Client: What is the target, and where is its site?

Consultant: It is a Novosphingobium chaperone of the HybE family, associated with [NiFe] hydrogenase assembly. The site spans helices, a short stretch of strand and nearby loops.

Client: The target sequence is: MSDQAEPWASQVEAVFADIAQTRMVGVPVMNDALGVTMCGACERDGWRLGVLITPWFMNVLAFGPDDEAPARVGEKRHIALPSGAYEAIRGHEEALGFYWAISLFSPMFEFETMEVAIATADAAMAEIMTTPPAPAPEPKPALSRRALFRLNREYAA

The starting binder, a nanobody numbered sequentially along its chain, is: QVQLQESGGGLVQAGGSLRLSCAASGRRISALNVGWFRQAPGKEREFVAAIRAYQGNTKYVDSVKGRFTISRDNSKNTVYLEMNSLKPEDTAVYYCGAKYELYGPLDDPERYSYWGQGTQVTVSS

Co-folded model of the target and the binder:
Amino acid sequence: MSDQAEPWASQVEAVFADIAQTRMVGVPVMNDALGVTMCGACERDGWRLGVLITPWFMNVLAFGPDDEAPARVGEKRHIALPSGAYEAIRGHEEALGFYWAISLFSPMFEFETMEVAIATADAAMAEIMTTPPAPAPEPKPALSRRALFRLNREYAA
Amino acid sequence: QVQLQESGGGLVQAGGSLRLSCAASGRRISALNVGWFRQAPGKEREFVAAIRAYQGNTKYVDSVKGRFTISRDNSKNTVYLEMNSLKPEDTAVYYCGAKYELYGPLDDPERYSYWGQGTQVTVSS
Repeated sequence: MSDQAEPWASQVEAVFADIAQTRMVGVPVMNDALGVTMCGACERDGWRLGVLITPWFMNVLAFGPDDEAPARVGEKRHIALPSGAYEAIRGHEEALGFYWAISLFSPMFEFETMEVAIATADAAMAEIMTTPPAPAPEPKPALSRRALFRLNREYAA
Repeated sequence: QVQLQESGGGLVQAGGSLRLSCAASGRRISALNVGWFRQAPGKEREFVAAIRAYQGNTKYVDSVKGRFTISRDNSKNTVYLEMNSLKPEDTAVYYCGAKYELYGPLDDPERYSYWGQGTQVTVSS
């Protein structure tokens, strides 16, 4: 829908900003040029999705519908999105509840600025949420680091 | 992609009050460190006040402490600077700046990535 504030996305951002400023203080994996923000937040078929940027990872976070089957932390599944199926891992934060995480980058040292990270996240979300042209004999679309870096350079230029 | 727009400037007599607004669009203001800076003609931008992303810790230059208050309203995506007990030396163009980096000083304008166009504040004697 809109790029305007989504209350759930703001809550996710606040929780991970707190983690950055408490649990992750002084950890060498942190990229000091970056902050925390969620890009491309949207709701679809009962799911709430967005790309979360932090100083140490960039992940799609997906919060399932209220009636989703339970799953334990660390469990893996595939989540069907318009561009294909993506492997996600079950996560939990007390203030957020349970979610699924699809890893895009970890660590984040390849991003010199937050603007480059945001451009990459926006491009990744646009790609993930775009139905590919038919007919695709399926394998899953691959989101490789090389492909995301190509998109990054286009957005950063 | 962050766009900032200042408003609320004007002409006021010494001792008067003004409230400046910095409205953000494109991104959530809670994710940004936001600072107010001011610039008189022929001078460099000088730090006035800032509010840190998320936690909302504030910082003020000494000359405005007790007179100015910075605040944030996330529902309106806006940062405010309430200016009371205004003095002629407060006369300047006031700029709102923003940055994402979680750490680092709030009072260094070279650290800020996004800027509004400014709003004039004029305090007459």

How do they meet?

Consultant: All structures and binding outcomes here are computed predictions, not measurements. In the binder's CDR1, R27 and R28 form salt bridges with target D122 and E13. In CDR2, Y54 lies against target E13, A14 and A17, while Q55 hydrogen-bonds to Q21. In CDR3, Y100 rests on target T37, M114 and I118, L102 on G35 and P55, and Y103 and Y114 hydrogen-bond to A20 and E115, respectively. Each variant is compared with the parent sequence, the best design so far.

Client: For the L102→Y variant, which way does binding move?

Consultant: Sharply downward, by prediction. The larger ring keeps target G35 but exchanges P55 for A20 and V36. Binder Y54 loses its hydrogen bond to the target's V36 backbone and Y100 leaves T37, suggesting that the bulk displaces its neighbours.

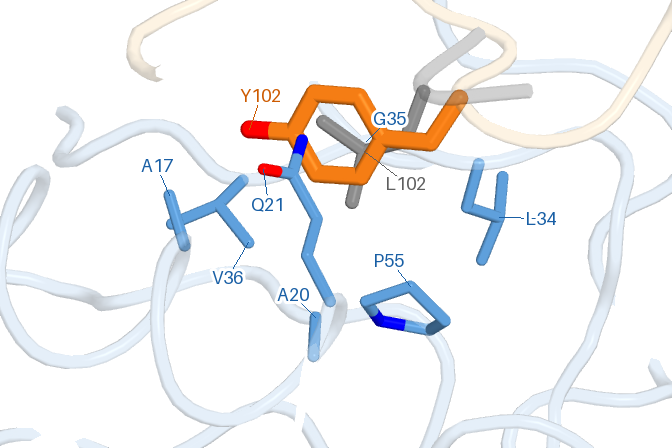
L102→Y near target A20, G35, V36 and P55, with the old side chain gray, the new one orange and target residues blue. Each close-up shows one of several predicted models, with close polar atoms joined by dashes; the description keeps to bonds found in a majority of the models.

Client: Does Y54→W + Y100→V push affinity up or down?

Consultant: Predicted affinity goes far down, and no reliable pose emerges. Tryptophan may crowd the target helix at A17, or valine may fall short of M114 and I118, but the effects cannot be separated.

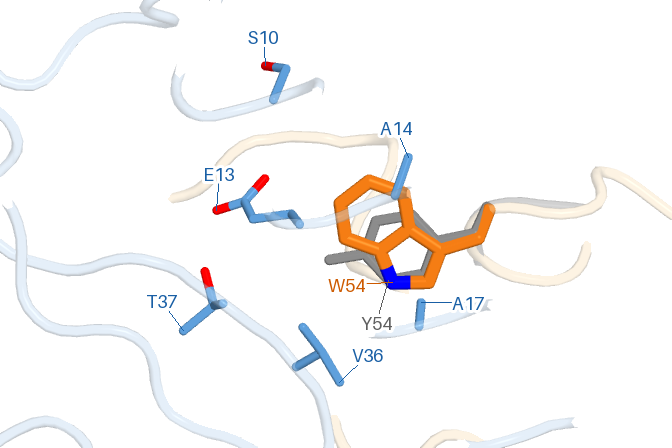
Y54→W overlaid on the parent pose, near target E13, A14 and A17.

Client: Suppose A31→P is introduced into CDR1. What happens?

Consultant: Predicted binding improves. Alanine only grazes target V36 and T37, whereas proline sits against T37. Its ring may also steady the loop. This replacement enters the parent sequence.

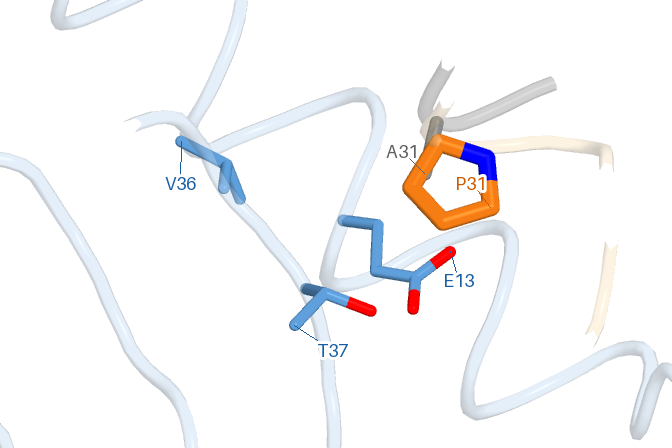
A31→P beside target E13, V36 and T37.

Client: Is Y100→F favourable or unfavourable?

Consultant: Strongly unfavourable, as modelled. Tyrosine covers target T37, M114 and I118, yet removing just its hydroxyl leaves the binder without a dependable placement. The contacts show no hydrogen bond that would explain this.

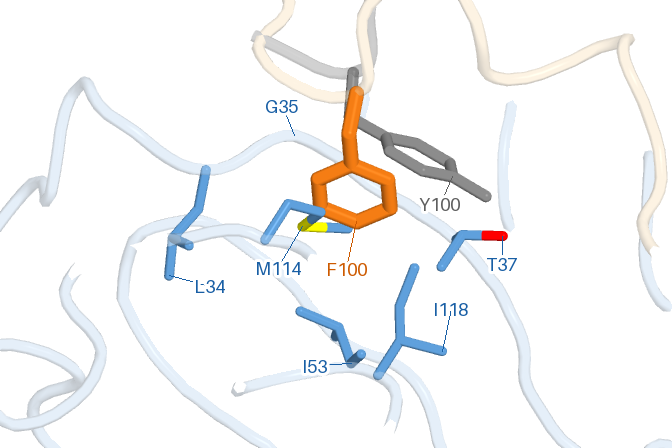
Y100→F superimposed on the parent pose, near target T37, M114 and I118.

Client: Does R28→L affect how the binder binds?

Consultant: It seems to: predicted binding weakens. Arginine pairs with target E13, hydrogen-bonds to the M38 backbone and touches D3 and Q4. Leucine only meets A5, so losing the charge and hydrogen bonding is the likely cost.

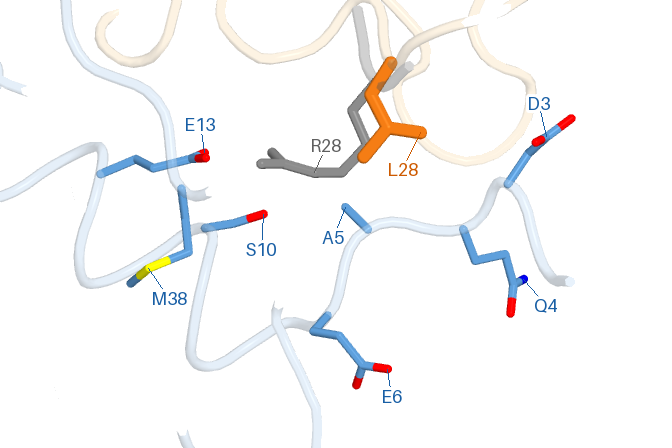
R28→L among target D3, Q4, A5, E13 and M38.

Client: In which direction does E101→L + Y103→G, both in CDR3, take binding?

Consultant: Steeply downward in the prediction, with no settled pose. Glutamate only brushes the target's D32–G35 loop, while tyrosine bonds to the A20 backbone. Glycine removes that side chain and may loosen CDR3, though leucine could share the blame.

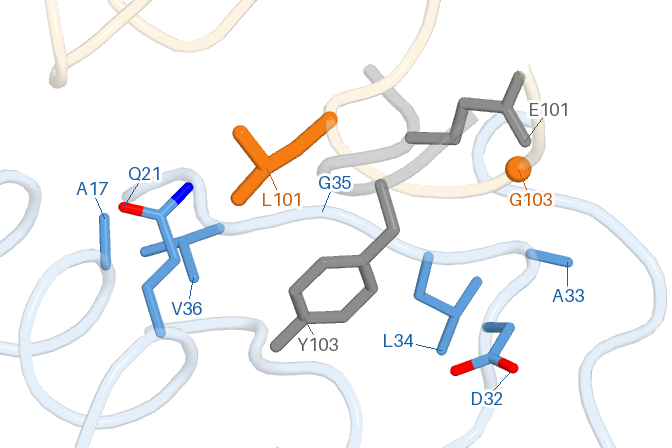
E101→L + Y103→G placed on the parent pose, near target Q21 and D32–G35.

Client: What is your view of N57→D + Y103→N: affinity up or down?

Consultant: Up, by prediction, and both join the parent sequence. Binder N103 keeps the hydrogen bond to the target's A20 backbone and adds contact with Q21, which binder Q55 and L102 now also lean on. L102 leaves target G35, Y100 leaves T37, and R28 gains a hydrogen bond to T37. A compact amide may fit better here, but position 57 in CDR2, despite having no lasting contact before or after, could also contribute.

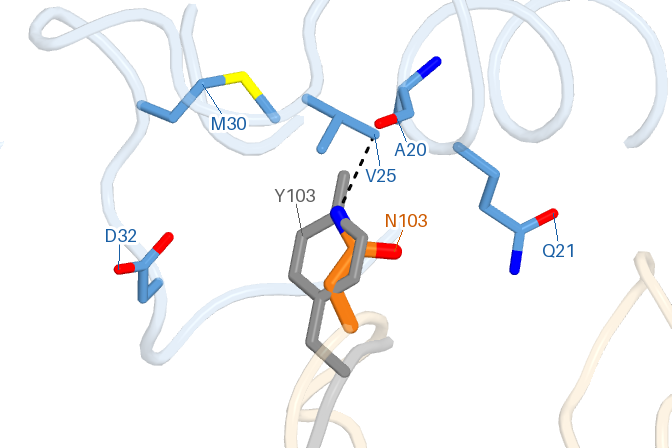
Y103→N beside target A20, Q21 and V25.

Client: What would happen with R28→Y + N103→L?

Consultant: Binding would probably weaken greatly, as no credible complex is predicted. Tyrosine cannot reproduce the salt bridge to target E13, and leucine's side chain cannot hydrogen-bond to A20. Either loss might be responsible.

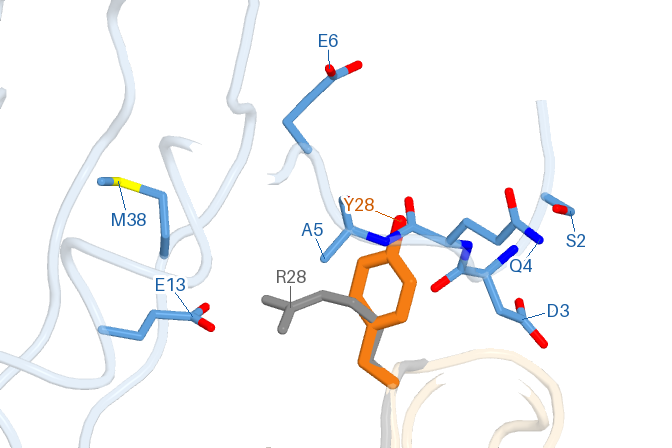
R28→Y overlaid on the parent pose, near target A5, E13 and M38.

Client: Would you call R27→H + R28→L favourable or unfavourable?

Consultant: Very unfavourable in the prediction, which leaves the pose unresolved. The arginines that pair with target D122 and E13 both go, and histidine is shorter and mostly uncharged. Since R28→L alone costs less on an earlier parent sequence, R27 may matter too.

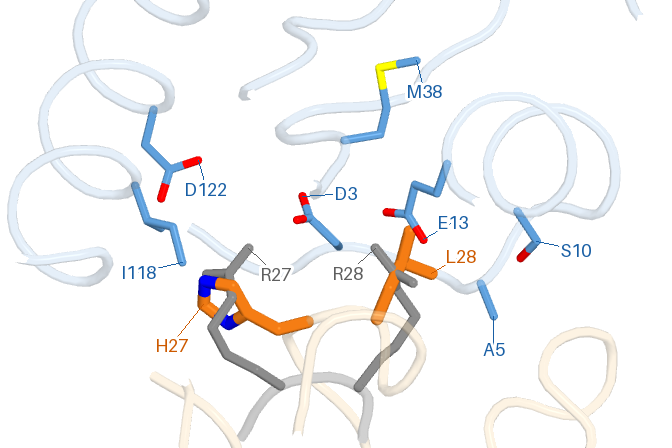
R27→H + R28→L near target E13, M38, I118 and D122.

Client: On the present parent sequence, does Y100→F affect binding?

Consultant: Yes, predicted binding weakens greatly. Phenylalanine still covers target M114 and I118, but binder R27 loses its salt bridge to D122, and R28 its hydrogen bonds to T37 and M38. The hydroxyl may help position the binder indirectly.

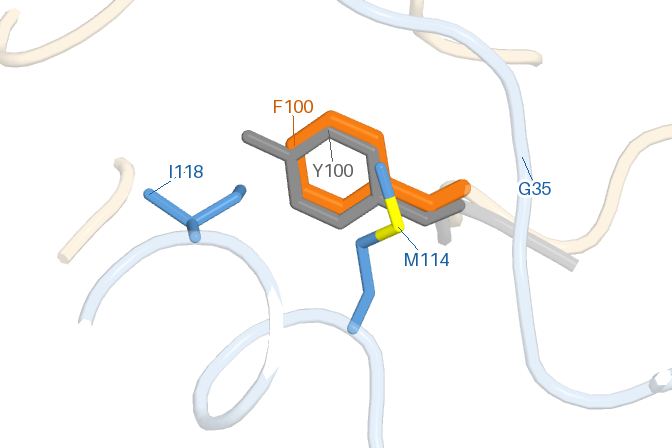
Y100→F beside target G35, M114 and I118.

Client: For R52→L + Q55→L in CDR2, what is the direction of change?

Consultant: Far downward, as computed, without a trustworthy pose. Binder R52 skims target Q21 and Q55 lies against it. A pair of leucines plausibly suits that polar amide poorly, though neither is tested alone.

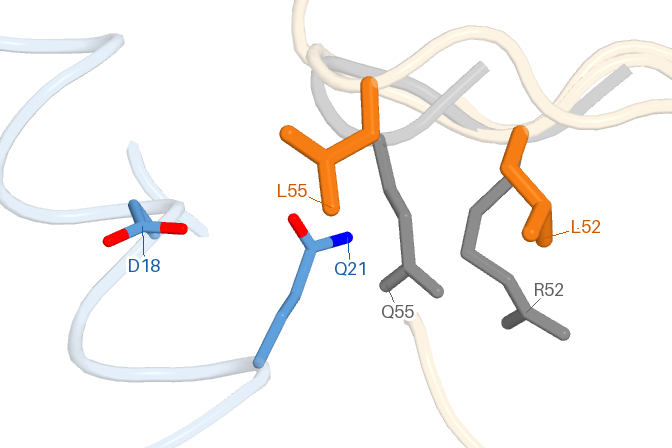
R52→L + Q55→L superimposed on the parent pose, near target D18 and Q21.

Client: Would R52→L + L102→D raise or lower affinity?

Consultant: Lower it greatly, the prediction says. The binder shifts, neither new residue holds a contact, and binder Q55 also leaves target Q21. Aspartate may be a poor substitute for leucine's nonpolar contact with Q21, particularly with acidic target D32 in the area, but R52→L clouds the explanation.

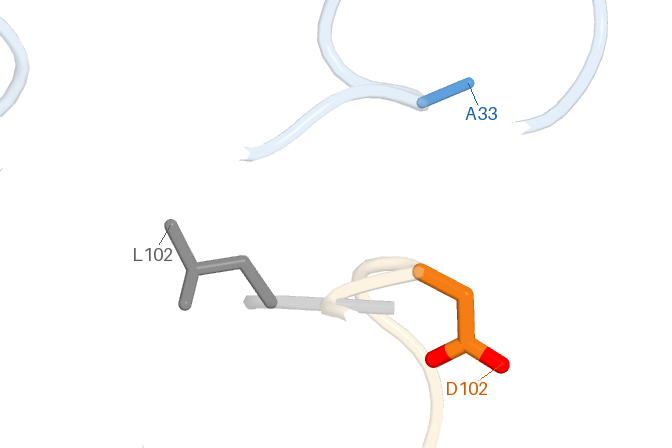
L102→D near target A33, with the old binder laid onto the new pose.

Client: Suppose the binder takes N33→S + E101→K. What follows?

Consultant: Binding is expected to improve, and both are carried into the parent sequence. Where glutamate only skirts the target's D32–L34 loop, lysine lies against target A33. Reversing the charge near D32 may ease repulsion, although no salt bridge appears. Binder position 33 in CDR1 has no stable contact either way, but its share is unknown.

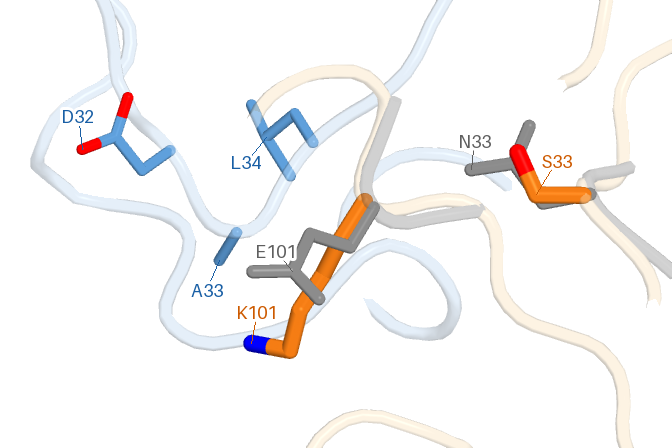
N33→S + E101→K near target D32, A33 and L34.

Client: Is Q55→N + Y100→W favourable or unfavourable?

Consultant: Neither; it looks neutral in the prediction, so the parent sequence stays. Tryptophan keeps target M114 and I118 and adds T37. Asparagine still touches target Q21, but position 55's backbone hydrogen bond to it disappears, as does binder R27's salt bridge. Gains and losses may cancel.

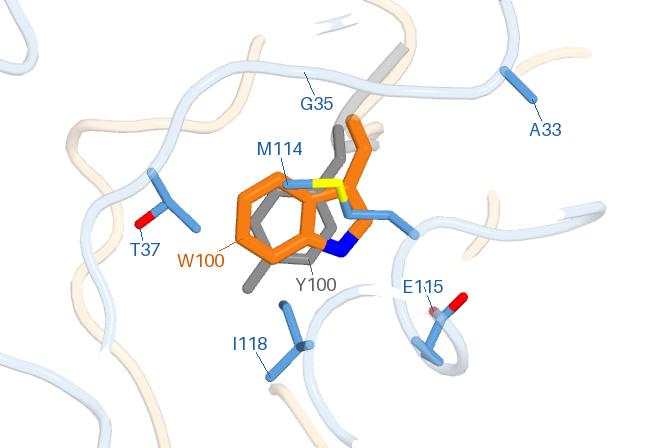
Y100→W beside target T37, M114 and I118.

Client: Does Y54→S make a difference to binding?

Consultant: It appears to: modelled binding weakens. Serine keeps target A17 but gives up contact with E13 and the hydrogen bond to the V36 backbone. It is probably too short to span the helix and the loop as tyrosine does.

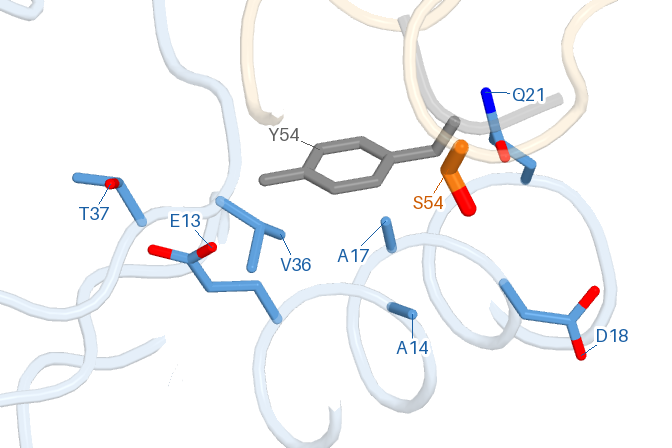
Y54→S near target E13, A17 and V36.

Client: Which way does binding go for Y54→K + N103→T?

Consultant: Markedly downward, by prediction. Lysine lies along target A14, A17 and D18, abandoning E13 and V36, while threonine loses the hydrogen bond to A20. New contacts from binder S30 and P31 to target E13 apparently fail to make up for these losses.

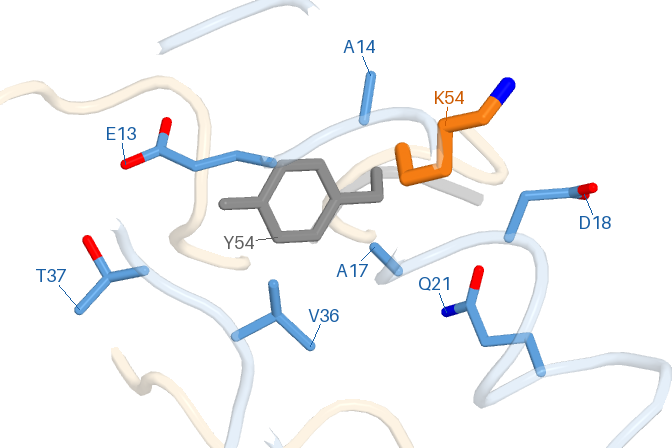
Y54→K near target E13, A14, A17, D18 and V36.

Client: Do you expect Y100→L + L102→T to move affinity up or down?

Consultant: Far down in the prediction, with no convincing placement. Leucine removes the ring over target M114 and I118, and threonine shortens the side chain against Q21. Both could thin the packing, but their separate costs are unknown.

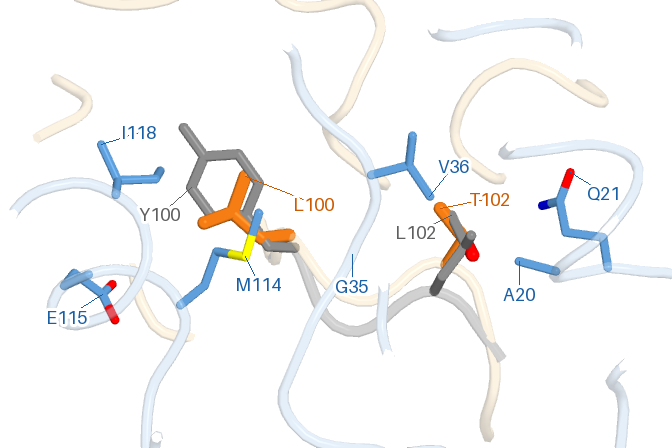
Y100→L + L102→T overlaid on the parent pose, near target Q21, M114 and I118.

Client: If K101→L + L102→V is introduced, what happens?

Consultant: Predicted binding weakens. Leucine loses lysine's contact with target A33. Valine touches target Q21 and G35, and its backbone hydrogen-bonds to Q21, but binder Q55 lets go of that residue. The new contacts seem not to offset the lost ones.

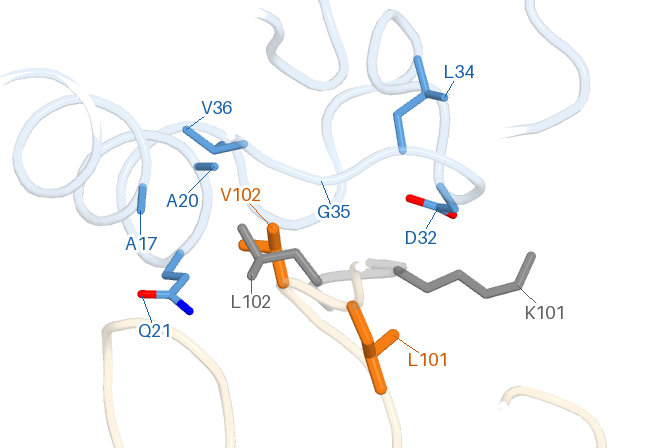
K101→L + L102→V near target Q21, D32 and G35.

Client: Which design comes out best overall?

Consultant: The one carrying A31→P + N33→S + N57→D + E101→K + Y103→N. It is predicted to bind far better than the start, with a confidently modelled interface.

Its sequence is: QVQLQESGGGLVQAGGSLRLSCAASGRRISPLSVGWFRQAPGKEREFVAAIRAYQGDTKYVDSVKGRFTISRDNSKNTVYLEMNSLKPEDTAVYYCGAKYKLNGPLDDPERYSYWGQGTQVTVSS

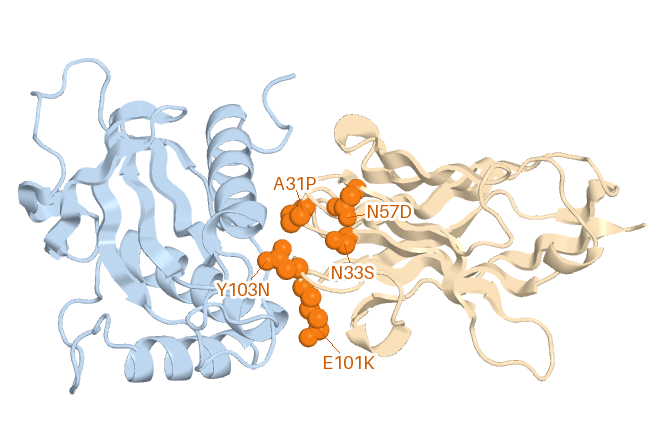
The whole final complex, with the target pale blue, the binder pale orange and side chains that differ from the start as orange spheres.

Client: What does this target want from a binder?

Consultant: The predictions favour arginines at binder positions 27 and 28, facing target D122 and E13, and proline at 31 against T37. They favour tyrosine at 54, spanning the target's A17 helix and V36 backbone, and at 100, over M114 and I118. Tryptophan at 100 looks tolerable, at least alongside Q55→N. Binder Y114 keeps its hydrogen bond to target E115, though its importance is untested.

Around target A20 and Q21, they favour amides at binder 55 and 103 and leucine at 102, with lysine at 101 near target A33. The evidence for 55, 101 and 103 comes only from paired replacements.

The clearest things to avoid, as modelled, are leucine at 28, serine at 54, phenylalanine at 100 and tyrosine at 102. Exchanging polar interface residues for leucine also fares poorly in every variant that does so.